# A nanobody against a bacterial DUF4258 protein, mutation by mutation

The surface this nanobody covers on its target, a bacterial DUF4258 domain-containing protein, takes in the N-terminal tail, the helix and loop that follow it, and a loop running into a strand much further along the chain. Every structure and binding outcome here comes from computation, and nothing has been measured.

Target sequence: MHIDTLTFIKACIKHRKILWTYHVNMRLKKRFIPRDAILFSVNTYEIIEEYPRDKYLPSYLIYAAYKDLIIHIQIAVDINNDSITIVTAYRPTLDKWEMDLKTRRKP

Starting nanobody: QLQLVESGGGLVQAGGSMRLSCAASGFTGDYTAGWHRQAPGKQRELVAKIFYDVLIYDDSVKGRFTISRDNTKNTVYLQMNSLKVEDTAVYYCAARPLPVSGAPAYWGQGTQVTVSS

Numbering is sequential along each chain and follows no antibody scheme. At the start, the binder's CDR2 lies across the target helix, with Phe51 against target Phe8, Ala11 and Cys12. Binder Lys49 and Arg96 both form salt bridges with Asp82 on the target strand.

## Trial 1: alanine in place of Pro99

Alanine in place of Pro99 renders the binder more potent in predicted binding. The CDR3 proline only grazes target Lys17, and the alanine has no lasting contact, but neighbouring binder Leu98 gains a backbone hydrogen bond to Lys17. Removing the rigid ring probably lets the loop settle. This variant becomes the running best.

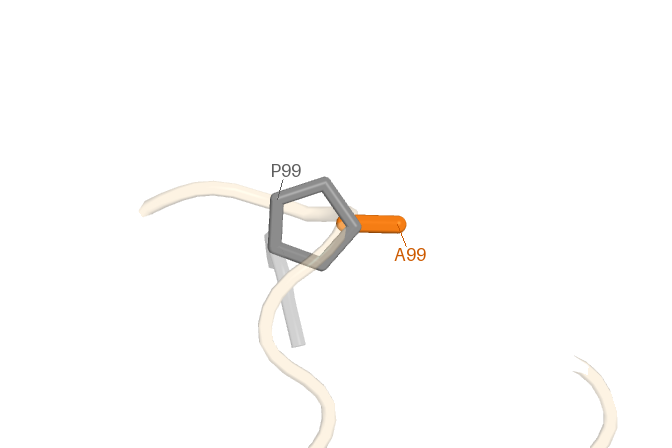
Alanine in place of Pro99, with no target residue near enough to draw; close-ups show the old side chain in gray, the new in orange and target residues in blue. Dashes in these pictures mark polar contacts in a single prediction; only those that persist from model to model count as bonds in the text.

## Trial 2: tyrosine in place of Asp53

The binder takes tyrosine in place of Asp53, and its modelled grip stays about as it was. This CDR2 aspartate reaches target Lys14 and His15 in the starting model but has no stable partner in the running best. Tyrosine rests against target Thr7, and binder Val54 picks up target Phe8. The added contacts bring no clear benefit, so Asp53 stays.

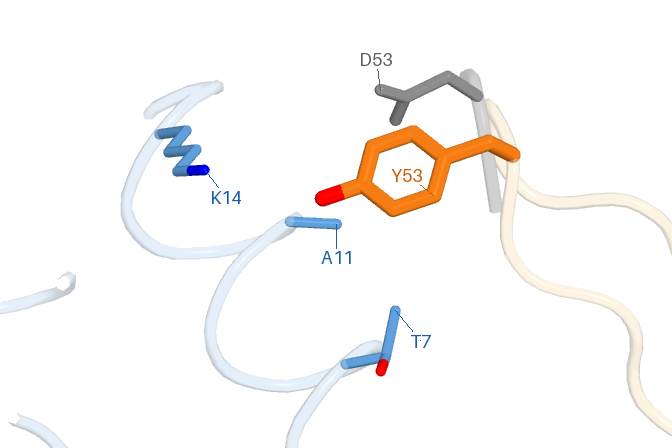
Tyrosine in place of Asp53, beside target Thr7, Ala11 and Lys14.

## Trial 3: tryptophan in place of Phe51

The variant with tryptophan in place of Phe51 is predicted to bind more weakly than the running best. Either ring touches target Phe8, Ala11, Cys12, Lys17 and Asp82, but the neighbours suffer. Binder Lys49 loses its hydrogen bond to the target's Ile79 backbone, while Thr32 and Tyr52 come away from target Asp82 and Lys17, respectively. The larger ring seems to crowd the site, and Phe51 stays.

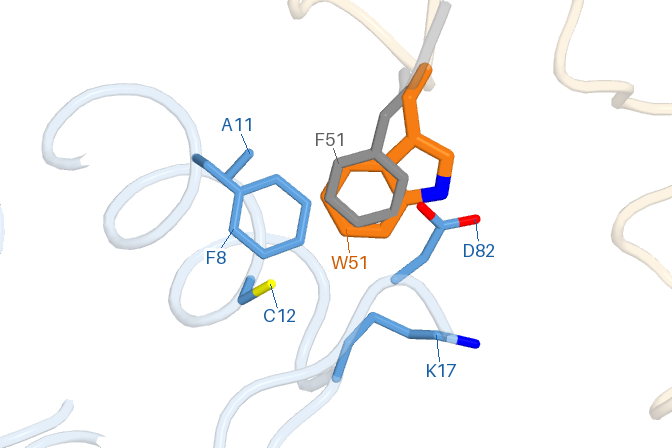
Tryptophan in place of Phe51, among target Phe8, Ala11, Cys12, Lys17 and Asp82.

## Trial 4: leucine in place of Pro104

Leucine in place of Pro104 leaves predicted binding neither more nor less potent. Neither residue at this CDR3 position holds a contact with the target, so the leucine has no evident partner. The proline is retained.

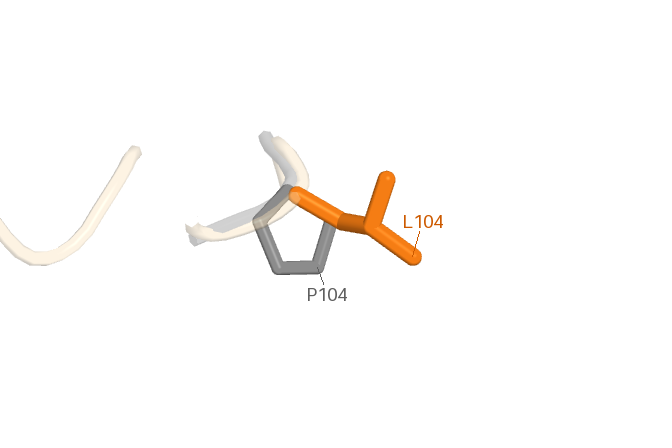
Leucine in place of Pro104, with no target residue close enough to show.

## Trial 5: phenylalanine in place of Tyr52

With phenylalanine in place of Tyr52, the computed grip is essentially unchanged. The CDR2 ring still lies against target His15, although the contact with target Lys17 goes. The hydroxyl therefore looks dispensable, but removing it gains nothing, and Tyr52 stays.

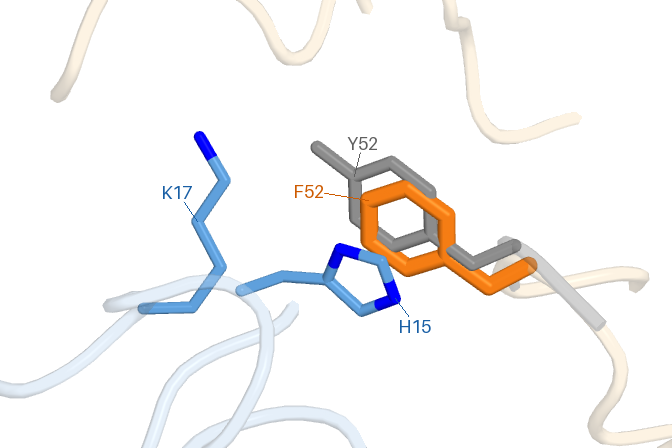
Phenylalanine in place of Tyr52, beside target His15 and Lys17.

## Trial 6: phenylalanine in place of Thr32, isoleucine in place of Tyr52, leucine in place of Ile56

This triple variant is a weaker predicted binder than the running best. Phe32 in CDR1 keeps the contact with target Asp82 and adds Lys17, whereas Ile52 keeps target His15 and loses Lys17. Leu56 in CDR2 stays on target Phe8 and trades Ile3 for Ile79. Binder Leu98 also loses its backbone hydrogen bond. No single mutation can be blamed, and none is kept.

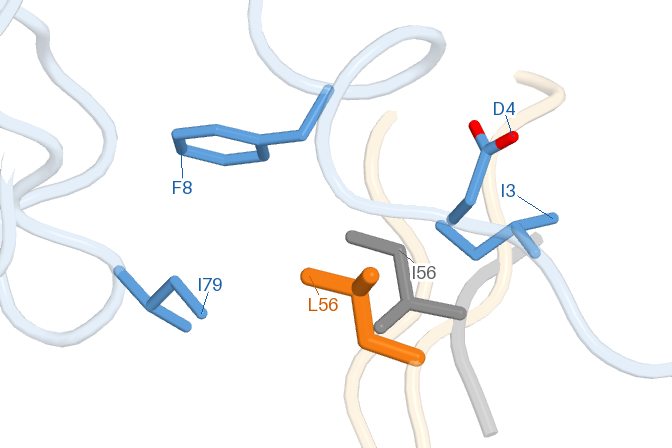
Leucine in place of Ile56, with target Ile3, Asp4, Phe8 and Ile79.

## Trial 7: serine in place of Thr32

Serine in place of Thr32 makes the nanobody a more potent binder in the model. Threonine merely leans on target Asp82, whereas serine hydrogen-bonds to it. Binder Arg96 also gains a hydrogen bond to target Asn81, and binder Leu98 now touches Asp82. Losing the methyl group plausibly lets the hydroxyl turn toward the carboxylate. Ser32 joins Ala99 in the running best.

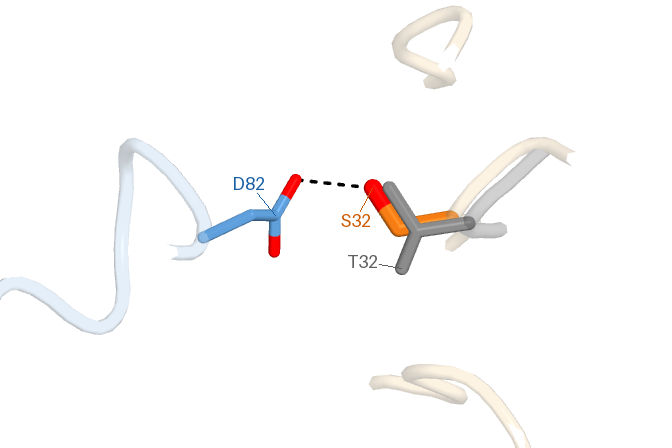
Serine in place of Thr32, next to target Asp82.

## Trial 8: glutamate in place of Phe51, aspartate in place of Tyr52, valine in place of Ile56

These mutations alter CDR2, and the predicted grip loosens greatly. The original residues cover target Ile3, Phe8, Cys12, His15 and Ile79, among others, but the variant cannot be placed reliably, so its contacts are unknown. Carboxylates on this largely nonpolar surface, near target Asp82, are a likely difficulty, though the mutations are not separated. All are discarded.

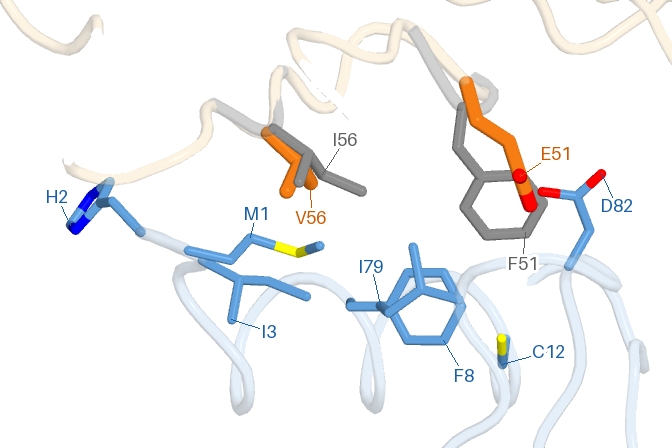
Glutamate in place of Phe51 and valine in place of Ile56, laid onto the earlier pose near target Ile3, Phe8, Cys12, Ile79 and Asp82.

## Trial 9: isoleucine in place of Val54, tryptophan in place of Tyr57, leucine in place of Ser101

This variant is expected to be a stronger binder than the running best. In CDR2, Ile54 keeps valine's contact with target Thr7 and extends to Phe8, while Trp57 preserves a backbone hydrogen bond with target His2 and adds packing there. In CDR3, Leu101 reaches target Lys17 and Leu19, where serine had no steady partner.

Binder Phe51 loses target Ala11, and binder Tyr52 loses target Lys17, but the wider nonpolar coverage apparently outweighs that. The gain belongs to the set, and all three mutations are carried forward.

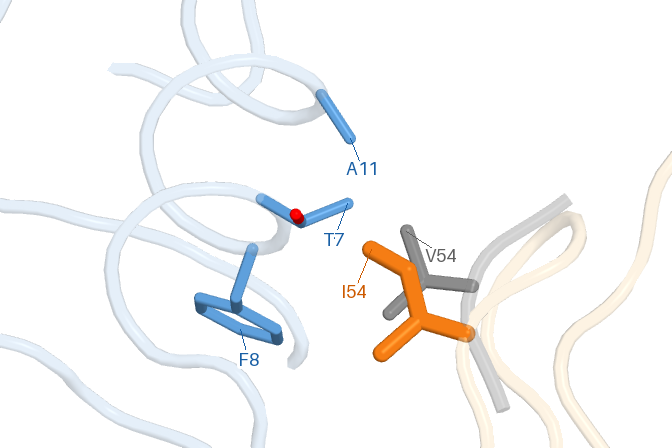
Isoleucine in place of Val54, with target Thr7, Phe8 and Ala11.

## Trial 10: lysine in place of Tyr52

Lysine in place of Tyr52 renders predicted binding less potent. Both side chains touch target His15, so the contacts alone do not explain the drop. A flexible, charged chain may cover the histidine less well than a flat ring does. Tyr52 remains.

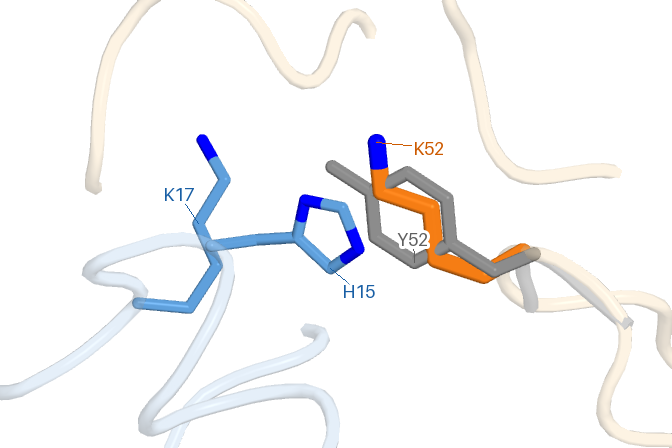
Lysine in place of Tyr52, near target His15 and Lys17.

## Trial 11: histidine in place of Arg96

The binder takes histidine in place of Arg96, and its computed grip is much looser. The CDR3 arginine hydrogen-bonds to target Asn81 and the Asn80 backbone, and forms a salt bridge with Asp82. Histidine touches Asn81 and hydrogen-bonds to Asp82, but seems too short and too weakly charged to sustain that network. Binder Ile54 also slips off target Phe8. Arg96 stays.

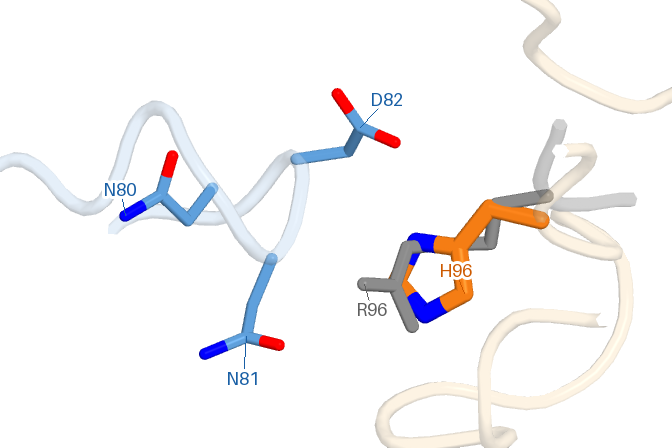
Histidine in place of Arg96, facing target Asn80, Asn81 and Asp82.

## Trial 12: valine in place of Leu101

The variant with valine in place of Leu101 is about level with the running best in predicted binding. Valine meets target Lys17 and Leu19 just as leucine does, suggesting that a smaller aliphatic group suffices. Leu101 is retained.

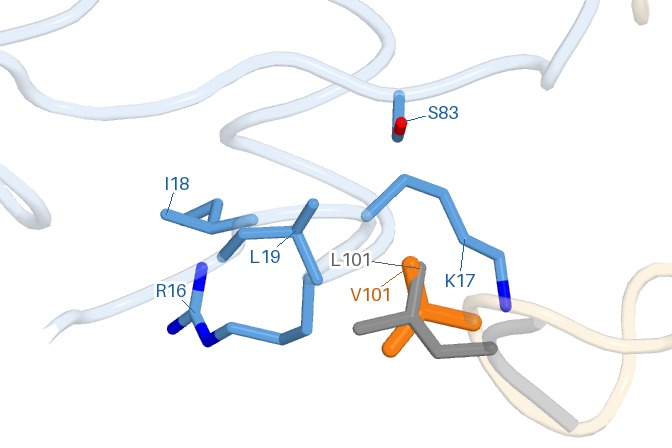
Valine in place of Leu101, with target Arg16, Lys17, Ile18, Leu19 and Ser83.

## Trial 13: threonine in place of Tyr52

Threonine in place of Tyr52 makes modelled binding far less potent. The contact with target His15 persists, and binder Val100 even gains a backbone hydrogen bond to target Lys17, so the contacts do not account for the loss. With phenylalanine tolerated and lysine and threonine costly, the likely preference is for an aromatic face. The tyrosine stays.

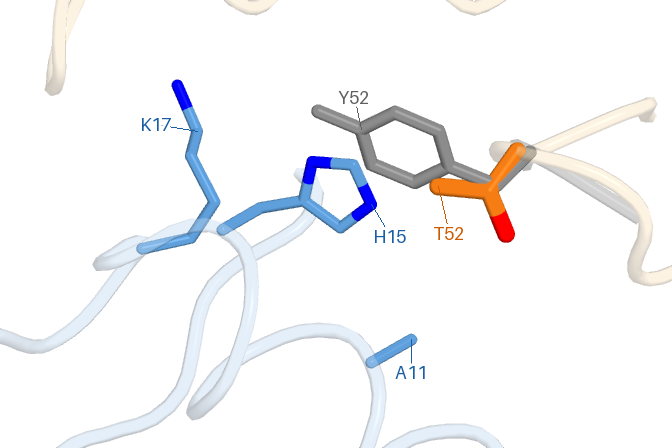
Threonine in place of Tyr52, with target Ala11, His15 and Lys17.

## Trial 14: arginine in place of Phe51, phenylalanine in place of Tyr52, tyrosine in place of Arg96

Together these mutations loosen the predicted grip severely, and no trustworthy arrangement of the complex emerges. Phe52 is tolerated alone in an earlier background, so suspicion falls on the others. Arg51 puts a charge where a ring met target Phe8 and Cys12, and Tyr96 cannot form a salt bridge with target Asp82. The running best stands.

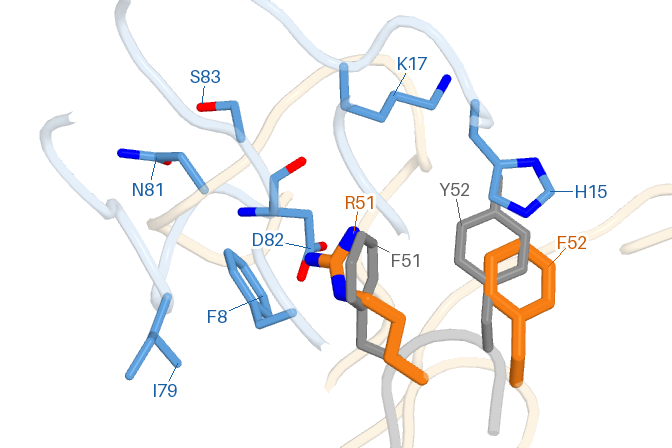
Arginine in place of Phe51 and phenylalanine in place of Tyr52, laid onto the earlier pose near target Phe8, His15, Lys17 and Asp82.

## Trial 15: serine in place of Trp57

The variant with serine in place of Trp57 is computed to bind much like the running best. Packing against target His2 disappears, but the backbone-to-backbone hydrogen bond survives. This suggests that the indole adds little to the gain in trial 9. Trp57 is nonetheless retained.

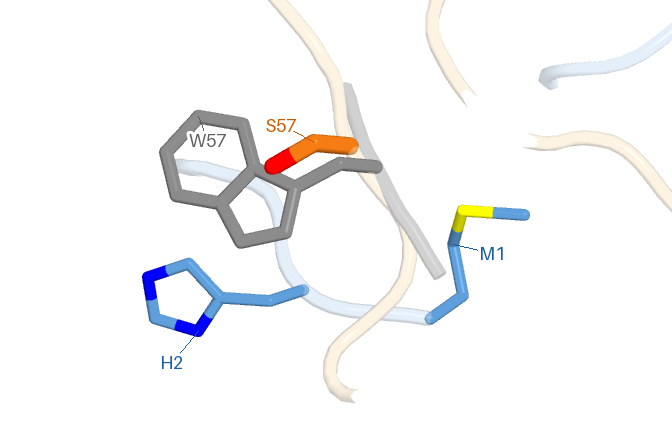
Serine in place of Trp57, beside target Met1 and His2.

## Trial 16: arginine in place of Ser32

Arginine in place of Ser32 renders the binder far less potent by prediction, with no dependable pose to inspect. Serine hydrogen-bonds to target Asp82, which binder Lys49 and Arg96 already engage. Another long cation probably finds little room and is repelled by them. Ser32 stays.

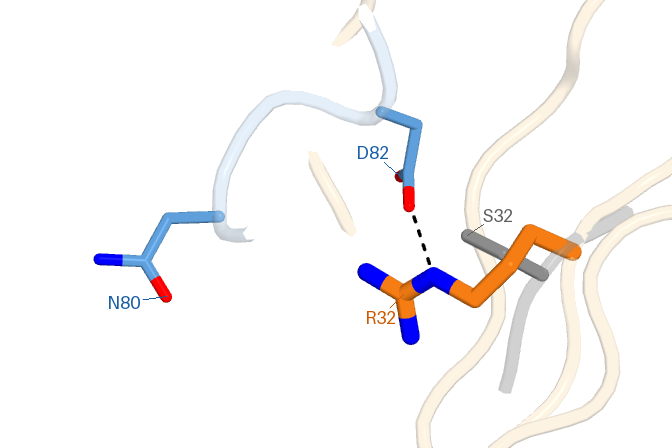
Arginine in place of Ser32, with target Asn80 and Asp82.

## Trial 17: asparagine in place of Lys49, tryptophan in place of Phe51, histidine in place of Leu98

With these mutations, the expected grip is drastically loosened, and the binder's position becomes uncertain. Asparagine lacks the charge that Lys49 offers target Asp82, Trp51 is unfavourable alone in trial 3, and histidine may disturb the way Leu98 sits against target Lys17 and Asp82. Their shares cannot be separated, and none is kept.

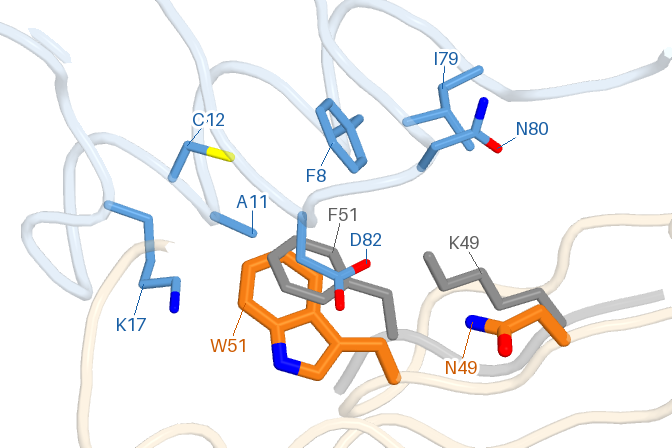
Tryptophan in place of Phe51 and asparagine in place of Lys49, with target residues including Phe8, Cys12, Ile79, Asn80 and Asp82.

## The resulting design

The best design overall is that of trial 9, which differs from the start by Ser32, Ile54, Trp57, Ala99 and Leu101. It is predicted to bind far better than the start, although confidence in its modelled interface is only moderate.

Final nanobody: QLQLVESGGGLVQAGGSMRLSCAASGFTGDYSAGWHRQAPGKQRELVAKIFYDILIWDDSVKGRFTISRDNTKNTVYLQMNSLKVEDTAVYYCAARPLAVLGAPAYWGQGTQVTVSS

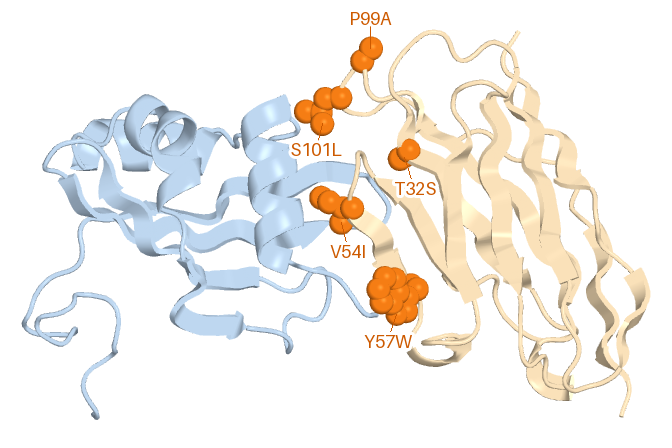
The whole final complex, with the target in pale blue, the binder in pale orange and the side chains that differ from the start as orange spheres.

## What this target wants

The predictions favor a polar network around target Asp82 beside close packing on the helix. Binder Lys49 and Arg96 supply positive charge and hydrogen bonds to the adjoining target loop, and a small hydroxyl at position 32 completes the network. On the helix, the models prefer phenylalanine at binder position 51 and an aromatic ring at 52, with isoleucines at 54 and 56 covering target Phe8.

At the edges, leucine or valine serves at binder position 101, and position 57 seems to work mainly through its backbone. Alanine is preferred to proline at 99, probably because it lets the Leu98 backbone reach target Lys17.

The predictions argue against enlarging Phe51, removing the ring at 52, replacing Arg96 or putting arginine at 32. Charge at 51 also looks risky, though it is tested only alongside other mutations.